# Mutational analysis of a minibinder against a Hymenobacter response regulatory domain

The target was a response regulatory domain-containing protein from Hymenobacter.

Target sequence: MSQPVSLIRLALADDHVLFRKGLRALLSSFPNVEIVAEAGDGQELLELIDQLPTPPQVVLMDLQMPVLDGLQTTRLLRVQYPRVRVVIISMHDEPELIEQLVAEGAHGYLLKNASPEEMKLAIEAAAQDHAASLSLA

Starting binder sequence: PMSKEELLRRLEEFKEEIREALRRGDEDEAERLLEDAYEFFKENANDDIPPESLVFGLGVDQEDYRAAQERRRR

Predicted starting complex, target first:
């Protein structure tokens, strides 16, 4: 058997059920990704992460969610789980918003129509940055 | 084994069925249709187009449909 690996523990948050189901199917096909939490809003995401024995390495997170949106959730993750890498996903390319997301602590940005390969590369880049943060401790 | 053209035609058919269900507000039917599409592509997709990629594409298309509908309300 080749190495089907769960090297990247990933959580995802998006309030659009059909997109989230499609995204889960895609991510499950990546041999180096394990989905450890799946939420419909930022508050649910934070609650699920609190329940995990170990936080995820990467969070894929939609900006526009009910209850607690992606920007506010990113701010709270930065405080509560500073090693978690956040990759924002969005329908639209908005340069001013990207600058704000980076300022708030996001570690990546994707369009929702990104190719499967672009998605994989962004997740792997965030996971690499997570590993690098551990060596700086 | 189904041709790439037939797979894409069936993908467009699933897209339209899901959009019709969403127009009616029938989210449960839309979810069932997505699962039906996954099972269809799992049995019929070839090595060039994995079923996971097709199901992801359906999810993206429905998100784009939602955004387009929101823009029209302006």
């Amino acid at each position: 058997m080749s190495q089907p690996v769960s090297l990247i523990r990933l959580a995802l948050a998006d309030d659009h059920v059909l997109f989230r189901k499609g995204l889960r199917a895609l991510l499950s096909s990546f041999p180096n990704v394990e989905i450890v939490a799946e939420a419909g809003d930022g508050q649910e995401l934070l609650e699920l992460i609190d329940q995990l024995p170990t936080p995820p390495q990467v969070v894929l997170m939609d900006l526009q969610m009910p209850v607690l949106d992606g920007l506010q959730t990113t701010r709270l993750l930065r405080v509560q789980y500073p090693r978690v890498r956040v990759v924002i996903i969005s329908m639209h390319d908005e340069p001013e918003l990207i600058e704000q997301l980076v300022a708030e602590g996001a570690h990546g940005y994707l369009l929702k129509n990104a190719s499967p390969e672009e998605m994989k590369l962004a997740i792997e880049a965030a996971a690499q940055d997570h590993a690098a943060s551990l060596s700086l401790a | 084994p189904m041709s790439k053209e037939e797979l894409l035609r069936r993908l467009e058919e699933f897209k339209e069925e899901i959009r019709e269900a969403l127009r009616r507000g029938d989210e449960d039917e839309a979810e069932r249709l997505l699962e039906d599409a996954y099972e269809f592509f799992k049995e019929n997709a070839n090595d060039d187009i994995p079923p996971e990629s097709l199901v992801f594409g359906l999810g993206v298309d429905q998100e784009d449909y939602r955004a387009a509908q929101e823009r029209r309300r302006r």

All structures and effects on binding described here were computed and are presumably reasonable estimates, but none was measured.

## Helix 3 and its surroundings

Trial 1 combined E52R and S53G. Binder E52 had rested against target A25 and S29, while S53 only grazed target L26 and P116. Predicted binding was greatly reduced, and the starting binder remained the working design. The complex could not be modelled reliably. Charge reversal or the helix-loosening effect of glycine may have been responsible.

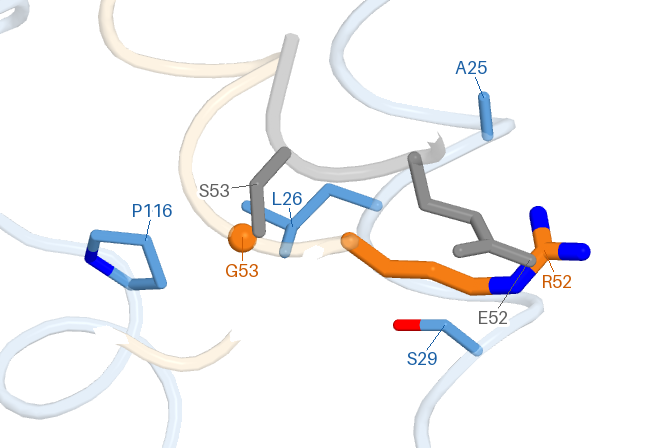
E52R and S53G near target A25, L26, S29 and P116, with old side chains in gray, new ones in orange and target residues in blue. Here and below, any dashes link polar atoms that lie close in one sampled model; the text goes by what most predictions agree on, which may be fewer bonds.

Trial 2 introduced L11F, F56Y and G59A. Binder L11 made no stable target contact, F56 lay against target F19, G22, L23, L26 and M119, and G59 brushed target L18 and F19. The set was predicted to improve binding and became the working design. Y56 retained contact with F19, L23 and L26 and hydrogen-bonded to the backbone of target K112. Binder A59 and E63 now packed against F19, which V60 no longer did, and F11 stayed out of contact. The added hydroxyl and methyl groups plausibly complemented this hydrophobic patch and its polar rim, although neither was tested alone.

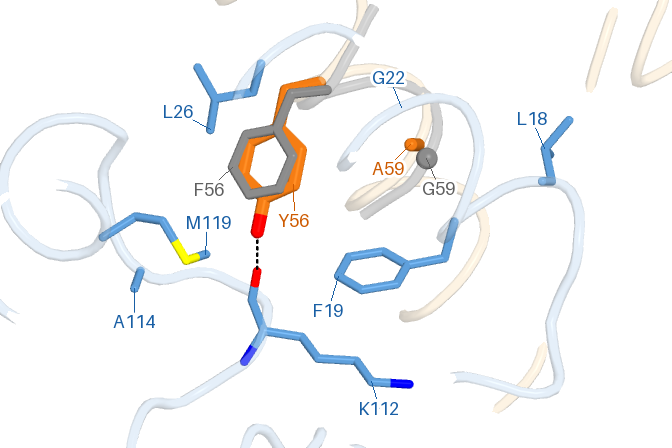
F56Y and G59A with target L18, F19, G22, L26, K112, A114 and M119.

## Contacts around target L18, F19 and K112

In trial 3, L34K replaced a leucine packed against target L18, and R71K replaced an arginine at the fringe of target H92. Predicted binding fell sharply, and no dependable pose emerged. A positive charge beside hydrophobic L18 seemed a likelier cause than the conservative exchange at 71.

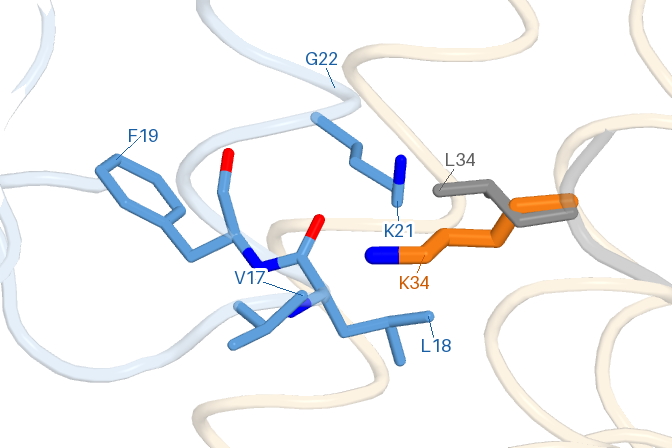
L34K overlaid on the earlier design's pose, with target V17, L18, F19, K21 and G22.

Trial 4 made E31D, E52D and E63Y. Binder E31 had touched target V17, L18 and K21, and E52 had touched target A25 and S29. Binder E63 packed against target H16, F19, M91 and K112, hydrogen-bonded to H16 and formed a salt bridge with K112, despite the like charge of nearby target D14. The combination was predicted to impair binding severely and left the binder's placement uncertain. Shorter acids may have packed less well, and tyrosine could not supply the salt bridge.

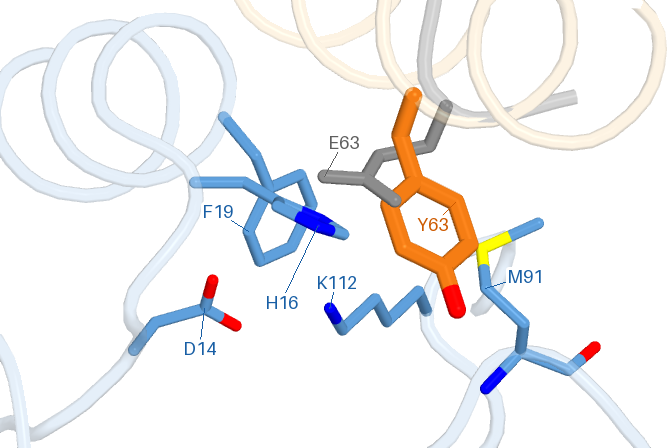
E63Y superimposed on the earlier design's pose, with target D14, H16, F19, M91 and K112.

Trial 5 paired the same E63Y mutation with Y38W, at a residue contacting target A25, and A67V, at one without steady contact. Predicted binding was reduced, and the variant was set aside. W38 still met A25, and V67 reached target M91. Y63 packed against H16, M91 and K112, but exchanged the salt bridge for a hydrogen bond and lost the bond to H16. New hydrogen bonds from binder Y56 to the target A114 backbone and from binder R71 to target H92 apparently did not compensate. The milder decline suggested that the aspartates had contributed in trial 4.

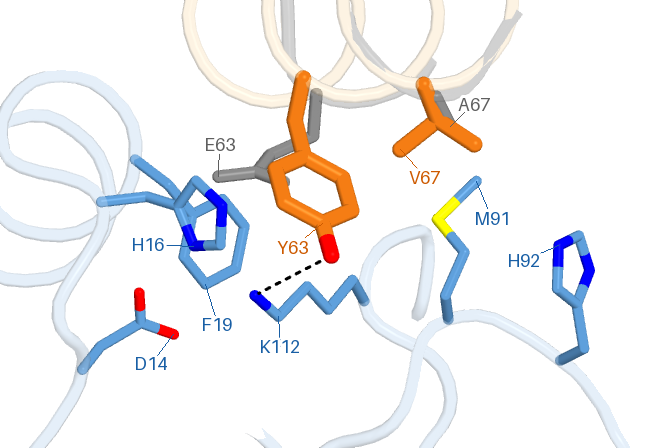
E63Y and A67V with target D14, H16, F19, M91, H92 and K112.

Trial 6 applied L34E to the leucine against target L18 and E63R to the glutamate paired with target K112. A large loss of binding was predicted, with no reliable complex. Either could have been costly, since one put a charge on a hydrophobic contact and the other set a positive side chain opposite lysine.

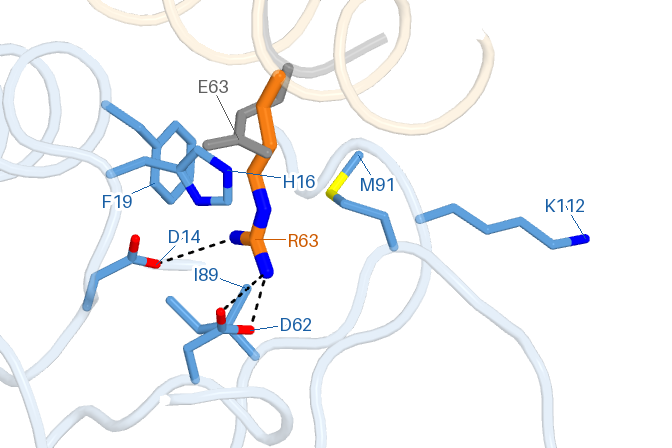
E63R with target D14, H16, F19, D62, I89, M91 and K112.

Trial 7 joined E31D, beside target V17, L18 and K21, with Y56Q, at the tyrosine contacting target F19, L23, L26 and the K112 backbone. Predicted binding was much weaker, and the pose was unresolved. Glutamine probably could not replace the ring's broad hydrophobic surface, though E31D may have shared responsibility.

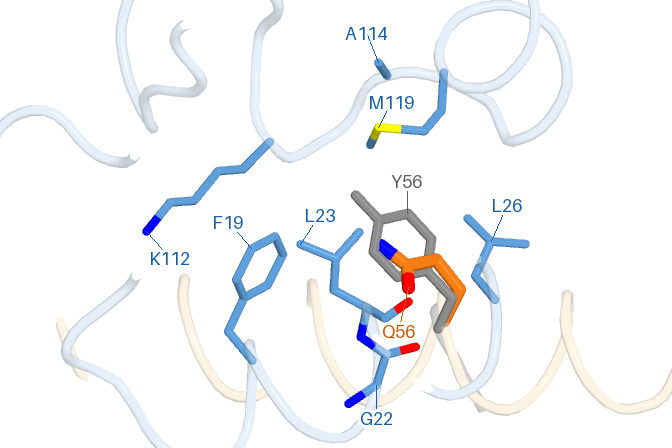
Y56Q laid onto the earlier design's pose, with target F19, G22, L23, L26, K112, A114 and M119.

Trial 8 comprised L22N, A59I and D64Q. Binder L22 and D64 only skimmed target L18 and M91, respectively, whereas A59 packed against target F19. These mutations were predicted to impair binding greatly, and the model offered no trustworthy arrangement. Isoleucine may have been too bulky beside F19, or asparagine may have disturbed the binder's own packing.

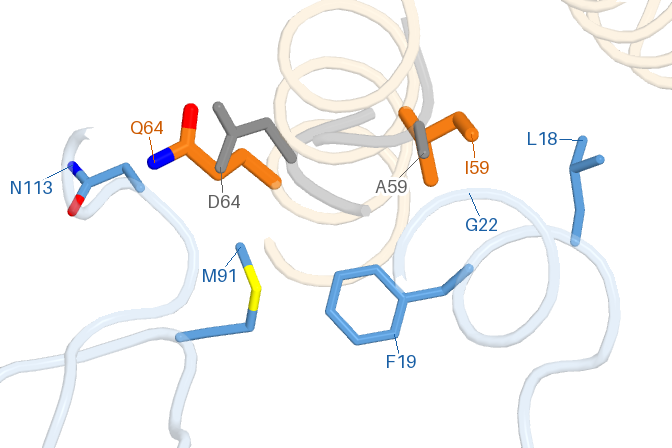
A59I and D64Q with target L18, F19, G22, M91 and N113.

## The target helix from V17 to S29 and its flanks

In trial 9, E31Q removed the charge next to target V17, L18 and K21, and Y38W enlarged the ring on target A25. Predicted binding declined, so the working design stood. Q31 kept V17 and L18 but lost K21, and W38 remained on A25. Binder Y56 again gained the bond to target A114, and E63 no longer lay close to target D14. Weaker attraction to K21 could explain the result, but tryptophan, shared with trial 5, was also a candidate.

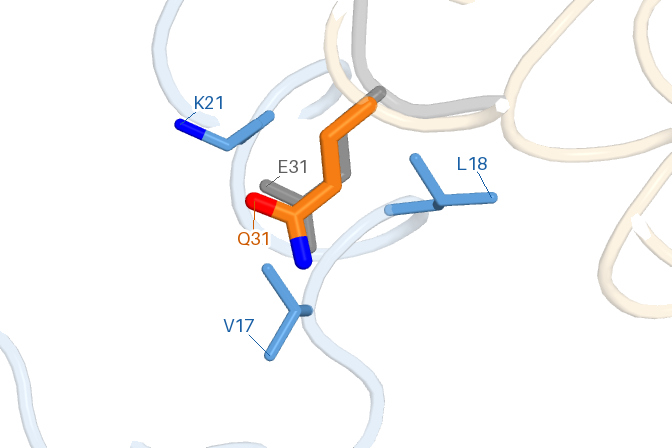
E31Q with target V17, L18 and K21.

Trial 10 tested E52I, at the contact with target A25 and S29, and S53V, at a serine barely reaching target P116. Predicted binding dropped steeply, and no credible pose was found. Adjacent β-branched residues may have strained the helix, or position 52 may have needed glutamate's length and polarity.

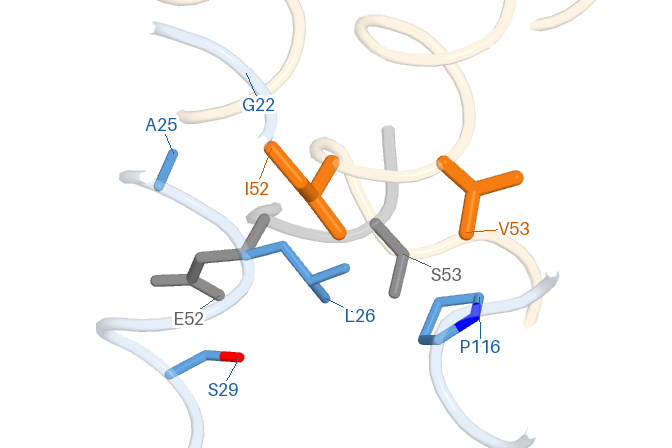
E52I and S53V with target G22, A25, L26, S29 and P116.

Trial 11 combined L34F, at the leucine on target L18, with D61E, at a residue lacking stable target contact. Predicted binding was improved, and both mutations were carried forward. F34 spread across target L18, K21 and G22, while E61 remained out of contact. The ring probably used the space left by G22, which has no side chain. A preference for hydrophobic bulk would also fit the earlier lysine and glutamate variants.

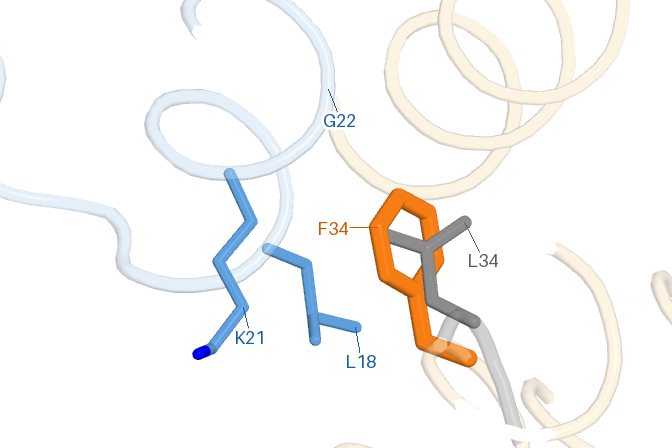
L34F with target L18, K21 and G22.

Trial 12 introduced E31P, E52D and S53T. The binder glutamates had contacted target V17, L18 and K21 (E31) and A25 and S29 (E52), and S53 lay at the edge of target L26 and P116. The variant was predicted to impair binding substantially. P31 retained only L18, whereas D52 and T53 kept their predecessors' contacts. Lost packing and helix distortion by proline offered the most evident explanation.

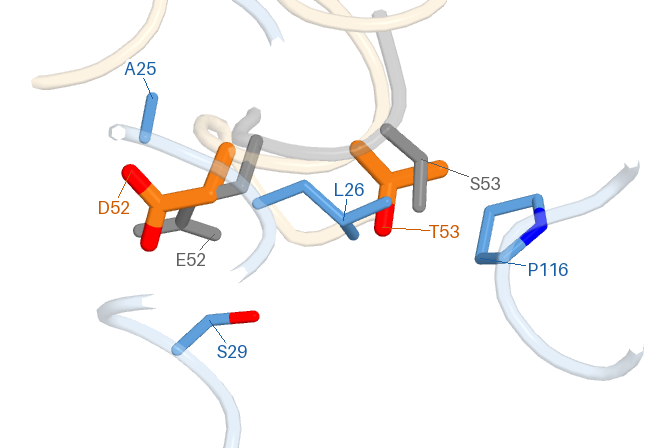
E52D and S53T with target A25, L26, S29 and P116.

Trial 13 made E31D, E35Y and R66A. Binder E31 packed against target V17, L18 and K21, and E35 formed a salt bridge with K21. Binder R66 packed against and hydrogen-bonded to target H16, close to the like charge of target K112. Predicted binding was far lower. D31 formed a salt bridge with K21 but lost its packing, and neither Y35 nor A66 held a steady contact. Binder Q62 also left target L18, and binder E63 came near acidic target D62. The new bridge apparently could not offset these losses.

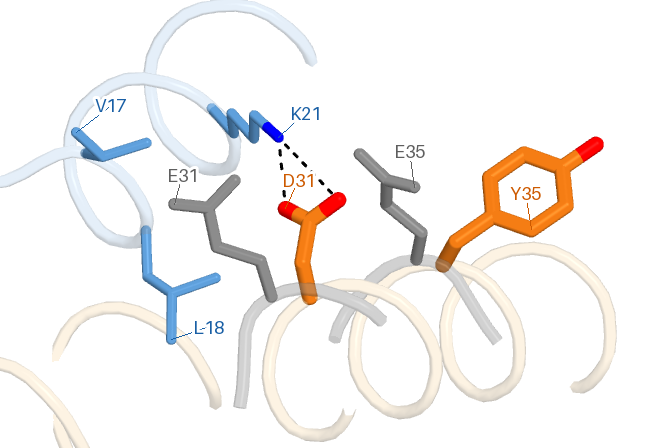
E31D and E35Y with target V17, L18 and K21.

Trial 14 combined A30R, at an alanine grazing target L18, with E52Q, beside target A25 and S29, and E63I, at the partner of target H16 and K112. A severe reduction in binding was predicted, without a well-defined pose. Isoleucine could make neither of E63's polar interactions, although the other mutations may also have mattered.

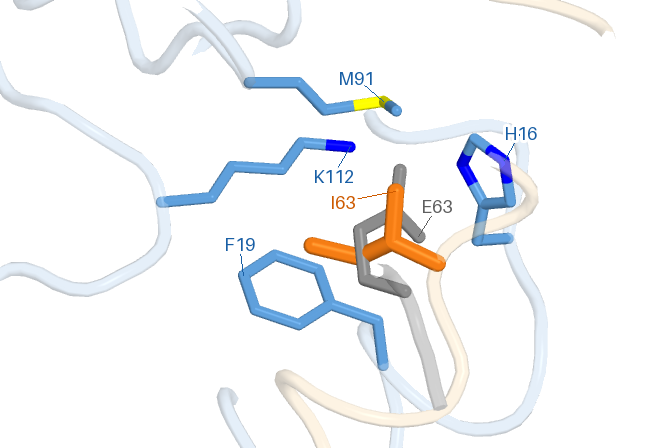
E63I with target H16, F19, M91 and K112.

In trial 15, E35D shortened the acid bridging to target K21, and S53Y replaced the serine that skirted target L26 and P116. The pair was predicted to improve binding and entered the working design. D35 preserved the bridge, and Y53 packed against both L26 and P116. Binder E31 gained a salt bridge with K21 and Y56 reached P116, while Q62 lost contact with target L18. Tyrosine probably covered a hydrophobic surface that glycine, valine and threonine were too small to fill, though E35D may have helped.

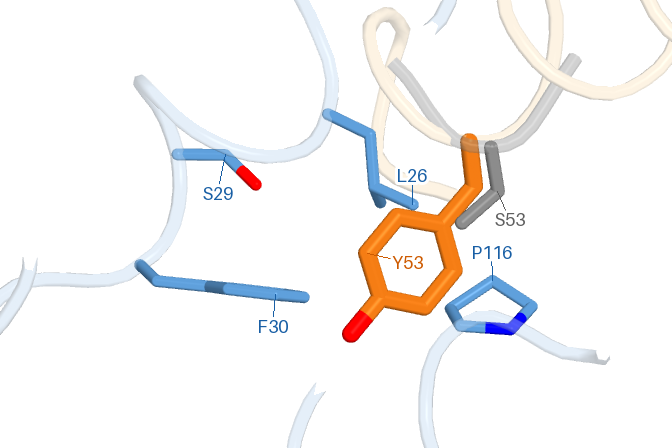
S53Y with target L26, S29, F30 and P116.

## The periphery

Trial 16 introduced D64N, at a residue in slight contact with target M91, and Y65A, at one with no persistent contact. Predicted binding was essentially unchanged, and the mutations were not retained. N64 still only brushed M91 and A65 made no steady contact, suggesting that the interface depended little on either position.

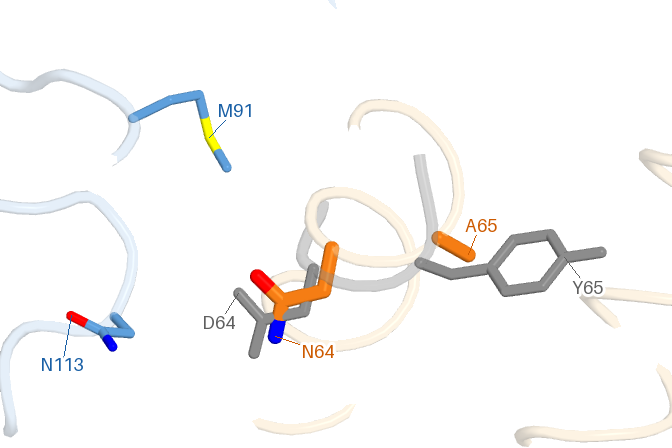
D64N and Y65A with target M91 and N113.

Trial 17 comprised R10K, F14Y and F40L, all at binder residues without stable target contact. Predicted binding stayed about the same, and the working design was kept. The replacements likewise stayed off the interface and were presumably similar enough to preserve the fold.

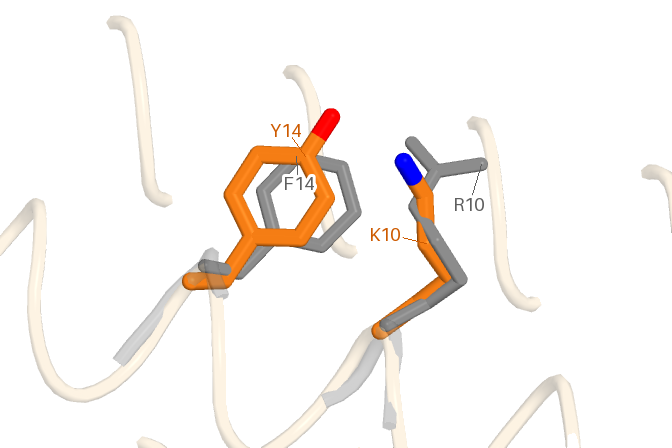
R10K and F14Y, with no target residue near enough to be drawn.

## Interface requirements

The best design came from trial 15 and carried L11F, L34F, E35D, S53Y, F56Y, G59A and D61E. Its predicted binding was far better than that of the starting binder, and its interface was modelled with confidence.

Final binder sequence: PMSKEELLRRFEEFKEEIREALRRGDEDEAERLFDDAYEFFKENANDDIPPEYLVYGLAVEQEDYRAAQERRRR

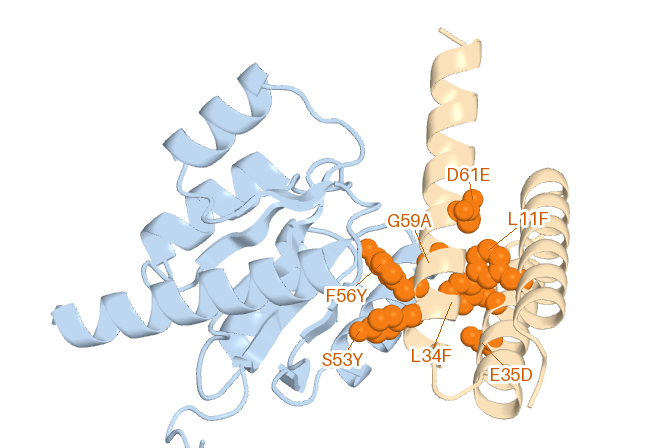
The final complex, with the target in pale blue, the binder in pale orange and side chains differing from the start as orange spheres.

Because mutations were always made in groups, the preferences at single positions remained inferences. The predictions favored aromatic binder residues on the target's hydrophobic surface: F34 over L18, K21 and G22, Y53 on L26 and P116, and Y56 across F19, G22, L23, L26 and P116. The Y56 side chain also offered a hydroxyl near the target backbone, and this residue hydrogen-bonded to K112 and A114. A small alanine at binder position 59 suited target F19.

Around this core, the predictions favored acids facing the target's lysines, with E31 and D35 at K21 and E63 at K112. Binder E63 and R66 both hydrogen-bonded to target H16. Binder Y38 and E52 covered target A25, with E52 extending to S29, while V60 met target N113 and A67 met target M91.

Every variant that replaced binder E31, E52 or E63 had poorer predicted binding, even when the charge was conserved at 31 or 52. The predictions also argued against a charge at 34, tryptophan at 38, loss of the ring at 56, bulk at 59, and removing the side chains that engaged the target from 35 and 66. Binder positions 10, 14, 40, 64 and 65 tolerated the substitutions in the last two trials with no predicted benefit.